Tuning a minibinder against a Halogranum RCK domain

The target was an RCK N-terminal domain-containing protein from Halogranum, and the sequence used may represent just one domain of it.

Target sequence: MGHDIVIVGGGVVGEALAGAFERASVEVVYLDTDSRAVDRAAESGVDAQLVETSEATALDHVSAEDVDIAIVASSEDSRNLLVAQLLQVRRARRVVALVNDPNNVDLFVDAGVEPVCATSALVSALDDRRRTTRDDAPQRTRVAGEVDRSDDASDSGVDA

Starting binder, 79 residues: KFEKKVKKILKKLKKLKKKFKGSKKMKKIIKRLRKRMKRGWKLLSQDKDFNEELLEDFVDLYETKFEILEEIIKKEKKK

Here is the predicted structure of the unmutated complex.
Amino acid sequence: MGHDIVIVGGGVVGEALAGAFERASVEVVYLDTDSRAVDRAAESGVDAQLVETSEATALDHVSAEDVDIAIVASSEDSRNLLVAQLLQVRRARRVVALVNDPNNVDLFVDAGVEPVCATSALVSALDDRRRTTRDDAPQRTRVAGEVDRSDDASDSGVDA
Amino acid sequence: KFEKKVKKILKKLKKLKKKFKGSKKMKKIIKRLRKRMKRGWKLLSQDKDFNEELLEDFVDLYETKFEILEEIIKKEKKK
Repeated sequence: MGHDIVIVGGGVVGEALAGAFERASVEVVYLDTDSRAVDRAAESGVDAQLVETSEATALDHVSAEDVDIAIVASSEDSRNLLVAQLLQVRRARRVVALVNDPNNVDLFVDAGVEPVCATSALVSALDDRRRTTRDDAPQRTRVAGEVDRSDDASDSGVDA
Repeated sequence: KFEKKVKKILKKLKKLKKKFKGSKKMKKIIKRLRKRMKRGWKLLSQDKDFNEELLEDFVDLYETKFEILEEIIKKEKKK
């Protein structure tokens, strides 16, 4: 199914996020005006496209209605807010934006844009996306040794 | 400079708020949109890599939002 994620801009954060999504086999397109960032992302296997004028102009080359999530990840709150709202006007289904200055969070919320606090929330979001790596950890069946045992299904057992 | 385009839209929003005679809720929506535009412009104009294309995109965004708002107001008048 063609559920794409587009990452618009981002410097170090956007590039790293695109790489993480690629490694997790998430279909992602990374758009940036910085040719070096695009080249590095492409060397990592990311579908990375150089946009020559501005990150906002890149939206003409992406069908915003067809992406599941548009992520706006530049280091500048001003651009993130602008691009996020342009994506909303182009009817993007879900727009998430990095907010680098916590004082701007209310402005993003007022605009109807889902804000993510830059460092800690992005790290948390990436951690959630690495769930396959966590599944590699052999911790497995939660033994009922925790309080959870208080009411196990076997005590109420349909079979018993 | 290109600030004139931004000021024109802000002025249109101010006029719209003044001429709107309907609900307090809609007046608040108009006021919030104008305030958001002013705050967004302040951030954008101070962006270290500010350029003309960002300005044009900003103006296009808020012209679109103004048009949407006018359509909503027309629907309220029909009620």

The site centred on the target helix spanning Asp77 to Val89, flanked by a helical stretch from Asn104 to Ala111 and a short segment from Thr53 to Ala56. The binder met it with its second and third helices and the loop between them. All structures and binding outcomes here were computational predictions, and none was measured. Each design was made from, and compared with, the best so far, called the parent.

1. L43F replaced a leucine in the binder's second helix that rested against target Ser78 and Asn104. The design ranked far lower. No reliable binding pose emerged, so contacts could not explain why, though the starting interface may have been sensitive to side-chain shape here.

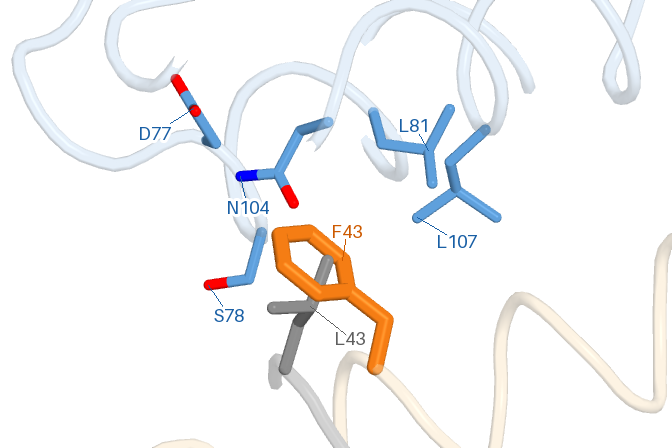
L43F near target Ser78, Asn104 and Leu107, with the old side chain gray, the new one orange and target residues blue. Here and below, any dashes link polar atoms that lie close in one sampled model; only those that persist from model to model count as bonds in the text.

2. F58K changed a third-helix phenylalanine that lay against target Leu82. Computed binding went down sharply, and the model could not place the binder with confidence. A charged lysine was probably a poor replacement for a ring covering a hydrophobic side chain.

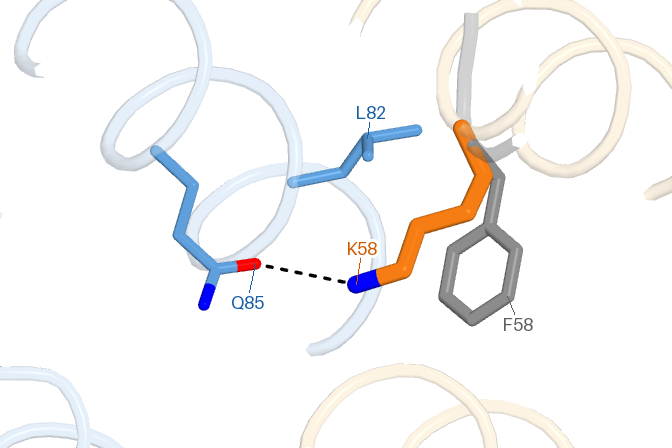
F58K beside target Leu82 and Gln85.

3. R39E+D47S altered two charged binder residues. Arg39 had paired with target Asp106 and touched Leu107, while Asp47, in the loop, had a hydrogen bond to Ser78 and a salt bridge to Arg79. The modelled interface deteriorated. Ser47 kept the hydrogen bond, but both salt bridges vanished and Glu39 sat near the like-charged Asp110, so poorer charge matching was the likely cost.

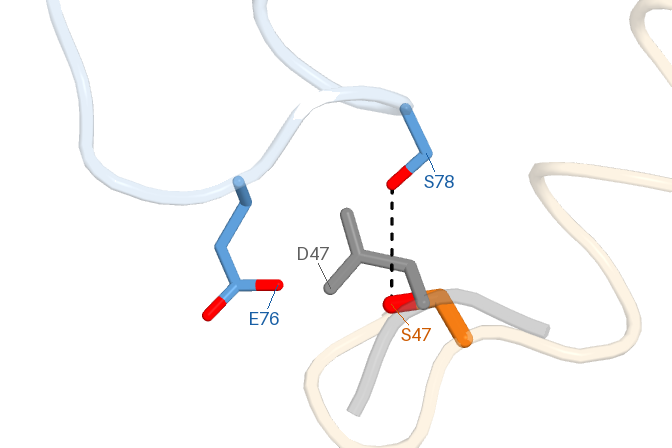
D47S near target Glu76 and Ser78, with the old binder overlaid on the new pose.

4. D57F put an aromatic ring in place of a third-helix aspartate that hydrogen-bonded to target Ser54 and touched Ala56 and Leu82. By the score, it was greatly inferior. No dependable pose was found; the ring may have been too bulky for that spot.

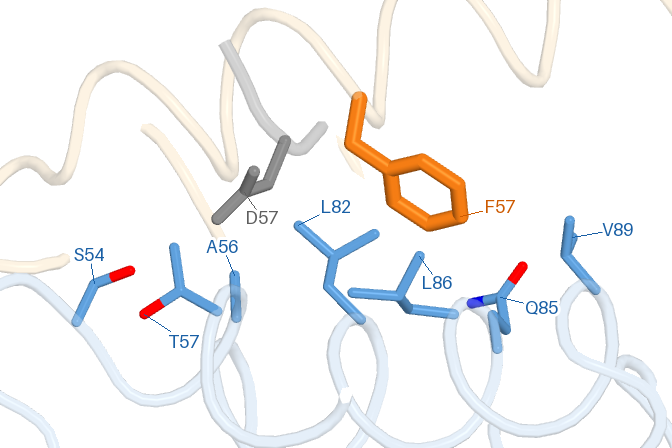
D57F among target Ser54, Ala56, Leu82 and Leu86.

5. In R36M+L54E, binder Arg36 had touched target Leu107 and Ala111 and held Asp110 by a salt bridge and a backbone hydrogen bond, while Leu54 had only grazed Arg79 and Leu82. This design ranked lower. Met36 preserved the packing but neither polar link. Glu54 gained a salt bridge to Arg79 and binder Lys35 replaced Arg32 in pairing with Asp110, apparently without making up the loss.

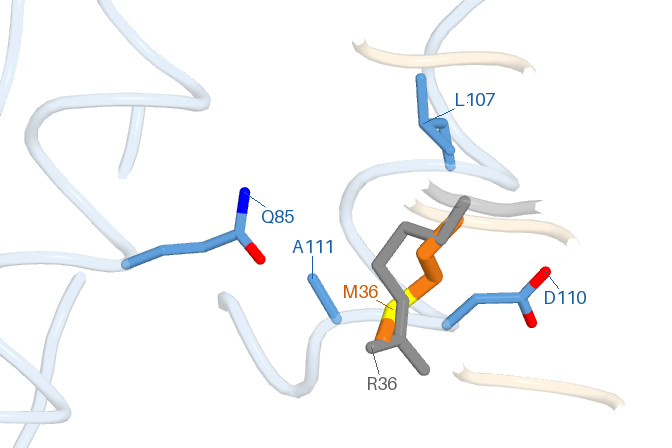
R36M beside target Leu107, Asp110 and Ala111.

6. D47H+F58K changed the loop aspartate that bound target Ser78 and Arg79, along with the phenylalanine on Leu82. The modelled interface deteriorated badly, leaving no trustworthy pose. F58K had done as much alone, so the histidine's effect could not be read.

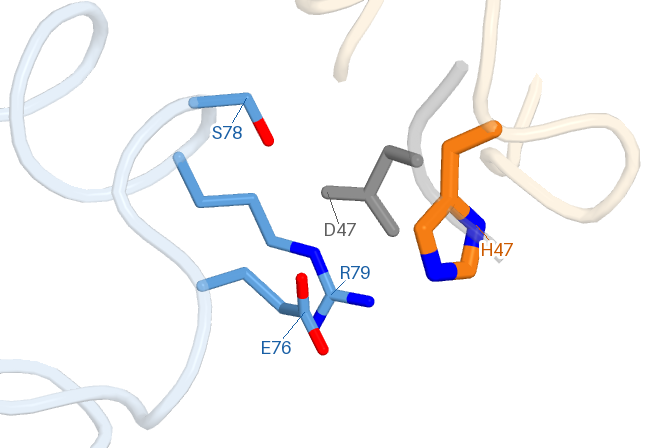
D47H near target Glu76, Ser78 and Arg79, with the variant overlaid on the earlier design's pose.

7. L43N+D57Q placed amides at the leucine touching target Ser78 and Asn104 and the aspartate touching Ser54, Ala56 and Leu82. Computed binding dropped steeply. The pose was again uncertain, and either the loss of leucine's nonpolar surface or the longer, neutral side chain at 57 could have been responsible.

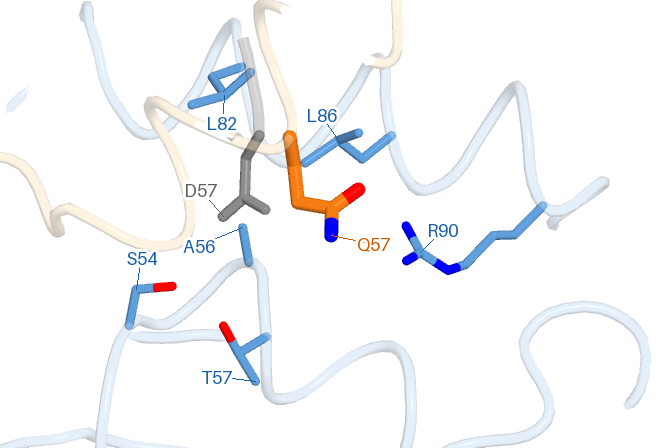
D57Q near target Ser54, Ala56 and Leu82, with the variant overlaid on the earlier design's pose.

8. G40S+L61V changed a second-helix glycine that just brushed target Leu81 and Leu107, and a third-helix leucine lying on Gln85 and Leu86. The design ranked higher and became the parent. Ser40 made only light contact, and Val61 kept the leucine's partners. Elsewhere, binder Leu43 reached Asp77 and Tyr62 settled against Gln85, while Asp57 let go of Ser54 and Ala56. Serine may have steadied the helix, or the shorter valine allowed closer seating; the two were not tested apart.

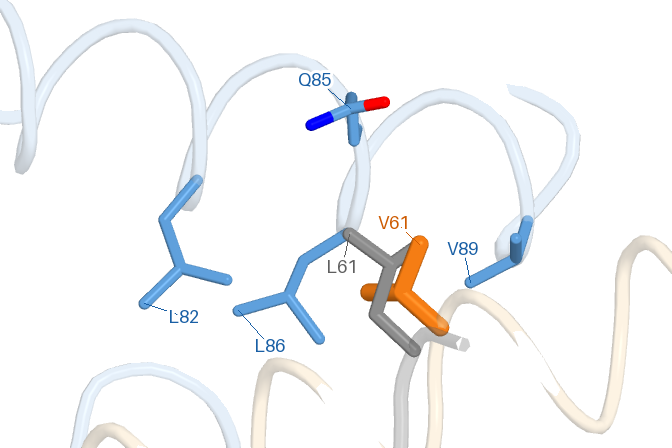
L61V among target Leu82, Gln85, Leu86 and Val89.

9. L43H+D47Y introduced rings at the leucine now touching target Asp77, Ser78 and Asn104 and at the aspartate bound to Ser78 and Arg79. The result was far inferior by the score. With no credible pose to inspect, losing both a nonpolar contact and the charge facing Arg79 was only a plausible explanation.

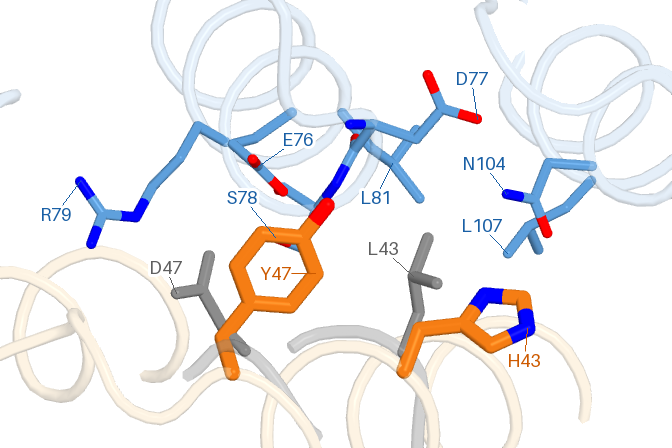
L43H+D47Y near target Asp77, Ser78, Arg79 and Asn104, with the variant overlaid on the earlier design's pose.

10. I68R replaced a third-helix isoleucine that had no consistent contact with the target. Computed binding went up, and this design became the parent. Arg68 lay against target Val89 and hydrogen-bonded to its backbone. Arginine's long stem and polar tip probably extended the interface enough to outweigh the nearby positive charge of target Arg91.

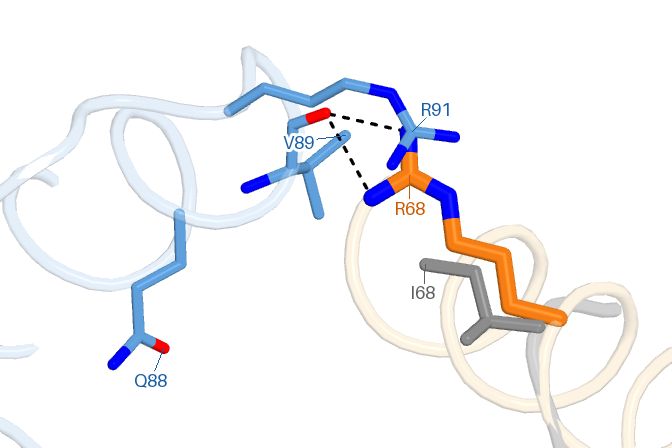
I68R near target Gln88, Val89 and Arg91.

11. D49S+L54S changed a loop aspartate that skimmed target Arg79 and a leucine that by then rested on Arg79 and Leu82. The design ranked lower. The binder's new Ser54 hydrogen-bonded to target Glu55 but gave up the leucine's packing, and Asp47 lost its salt bridge to Arg79. Less nonpolar cover and less negative charge around that arginine may both have mattered.

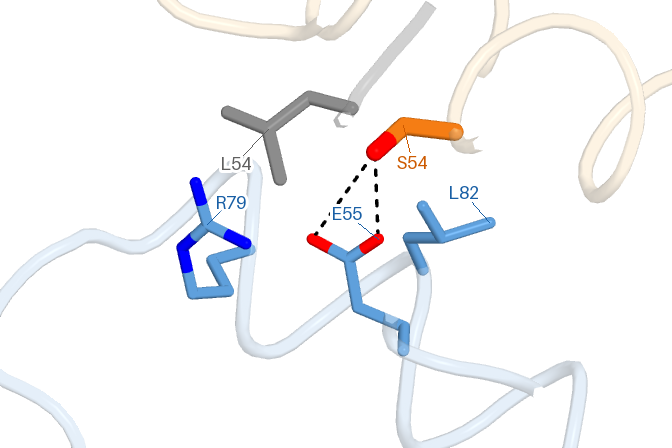
L54S near target Glu55, Arg79 and Leu82.

12. V61I slightly enlarged the valine that sat on target Gln85, Leu86 and Val89. The score was essentially unchanged, and the parent was kept. Ile61 reached Leu82 as well, suggesting that this hydrophobic patch had room for either branched side chain but did not reward the extra contact.

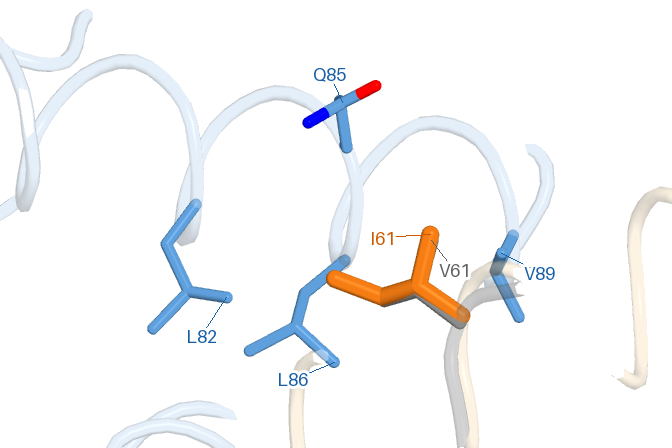
V61I among target Leu82, Gln85, Leu86 and Val89.

13. L43F+Y62A revisited the leucine on target Asp77, Ser78 and Asn104, and trimmed a third-helix tyrosine that both lay against Gln85 and hydrogen-bonded to it. The modelled interface deteriorated. This time Phe43 was accommodated, adding contacts with Leu81 and Leu107, so a ring was not simply excluded there. Ala62 lost touch with the target, and binder Arg32 and Arg36 lost their salt bridges to Asp110, which may have outweighed the added packing.

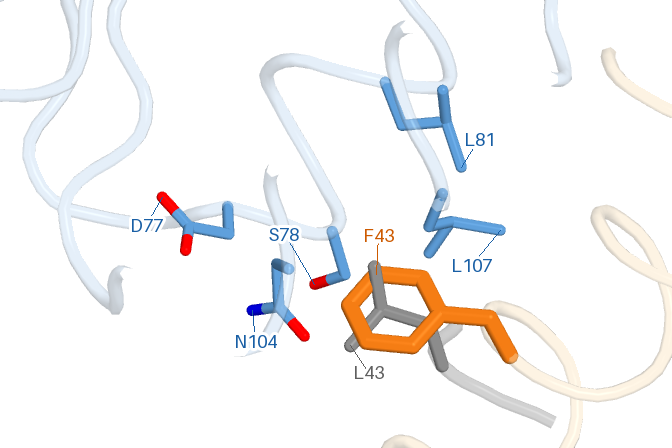
L43F among target Asp77, Ser78, Leu81, Asn104 and Leu107.

14. L44R+D47E altered a second-helix leucine resting on target Leu82 and lengthened the aspartate that bound Ser78 and Arg79. Computed binding fell a long way. Arg44 left Leu82 and only grazed Ser78, while Glu47 made neither the hydrogen bond nor the salt bridge and remained near the acidic Glu76. Keeping the charge at 47 did not preserve its links, perhaps because reach mattered, though Arg44 could also have displaced the loop.

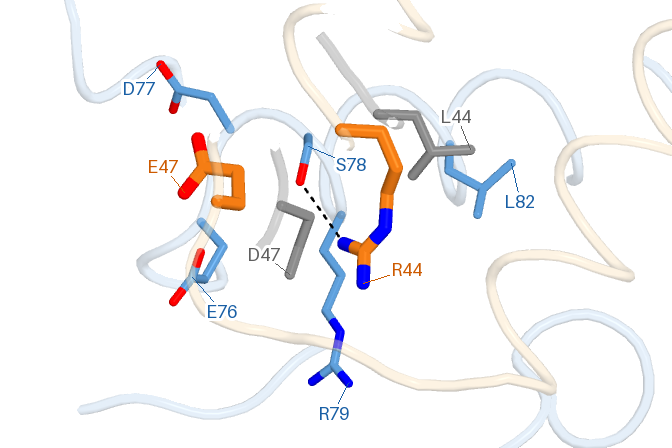
L44R+D47E near target Glu76, Ser78, Arg79 and Leu82.

15. Y62N swapped the tyrosine on target Gln85 for a smaller polar residue. It was inferior by the score. Asn62 made no lasting target contact, although binder Lys65 moved against Gln85. This lone substitution supported a role for the tyrosine itself, whose length probably let it pack and hydrogen-bond where asparagine fell short.

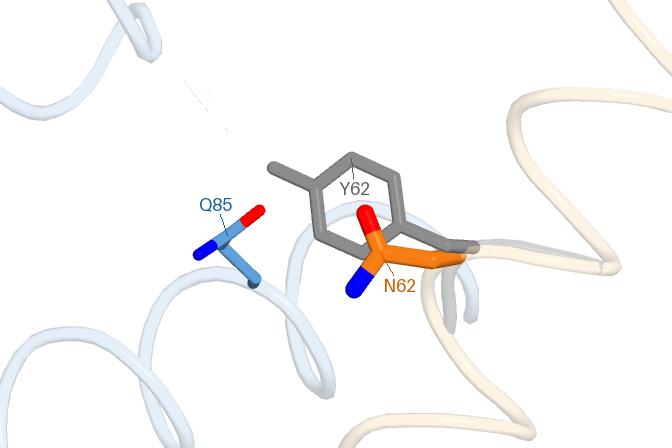
Y62N opposite target Gln85.

16. S40R+E53D changed two lightly engaged binder residues: Ser40, near target Leu81, Gln85 and Leu107, and Glu53, near Thr53 and Ser54. The design ranked much lower. Asp53 remained peripheral, whereas Arg40 pressed against Leu81 and Ala111 and hydrogen-bonded to the Leu107 backbone. Binder Arg32 lost Asp110 and Arg36 lost Ala111, hinting that the large newcomer disturbed its neighbours, although its effect was not isolated.

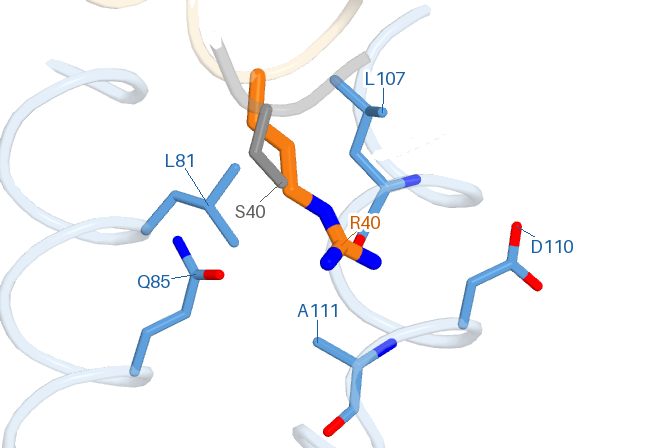
S40R among target Leu81, Gln85, Leu107, Asp110 and Ala111.

17. R36Q+L44P replaced the arginine that held target Asp110 and touched Ala111, plus the leucine on Leu82. Computed binding went down. Gln36 retained only Ala111, and Pro44 had no stable target contact. Binder Arg39 picked up Asp110, but the salt bridges of Arg32 and Asp47 disappeared. Both the lost charge and proline's tendency to distort a helix were plausible causes.

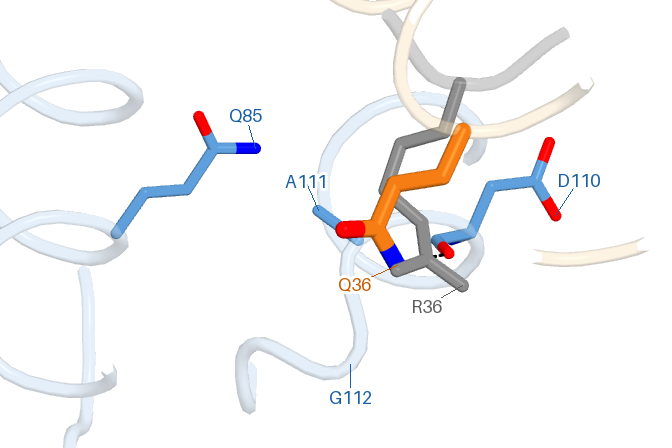
R36Q near target Gln85, Asp110 and Ala111.

18. E53Q+Y62S neutralised the glutamate at the edge of target Thr53 and Ser54 and shortened the tyrosine on Gln85. The modelled interface deteriorated. Gln53 came to rest on target Ser54, but Ser62 lost Gln85 and binder Arg36 lost its salt bridge to Asp110. As with the other small residues at 62, the missing tyrosine was the likelier cause.

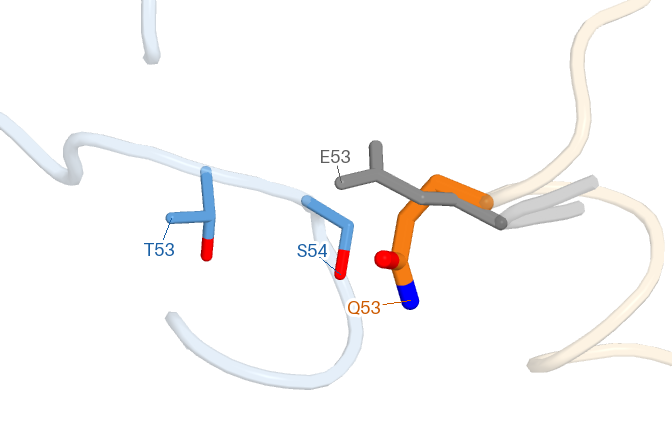
E53Q beside target Thr53 and Ser54.

The best overall was design 10, carrying G40S+L61V+I68R. It ranked far higher than the starting binder, and its interface was predicted with confidence.

Final sequence: KFEKKVKKILKKLKKLKKKFKGSKKMKKIIKRLRKRMKRSWKLLSQDKDFNEELLEDFVDVYETKFERLEEIIKKEKKK

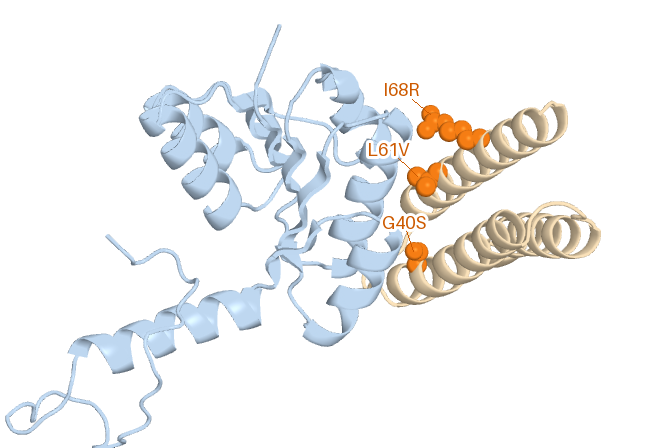
The final complex, with the target pale blue, the binder pale orange and the side chains that differ from the start as orange spheres.

The predictions favored a binder that covered the target's hydrophobic Leu82, Leu86 and Val89 and matched the charges around them. Binder Leu44 and Leu54 lay on Leu82, valine or isoleucine at 61 covered Leu86 and Val89, and Leu43 sat against Asp77, Ser78 and Asn104. The clearest single-substitution evidence supported tyrosine at 62, facing Gln85, and arginine at 68, reaching Val89 and its backbone. On the charged flanks, binder Arg32 and Arg36 paired with Asp110, Arg39 with Asp106, and Asp47 with Arg79 and the neighbouring Ser78, although the evidence for Arg36, Arg39 and Asp47 came from paired substitutions and Arg32 was never varied.

The predictions also favored a small residue at 40 and keeping Asp57 and Phe58, though those two were tested only in the starting binder and Phe58 was not among the final contacts. They argued against shrinking Tyr62, replacing the contacting leucines with polar residues or proline, and removing or reversing the matched charges. Extra contacts alone did not ensure better predicted binding, especially when existing salt bridges were lost along the way.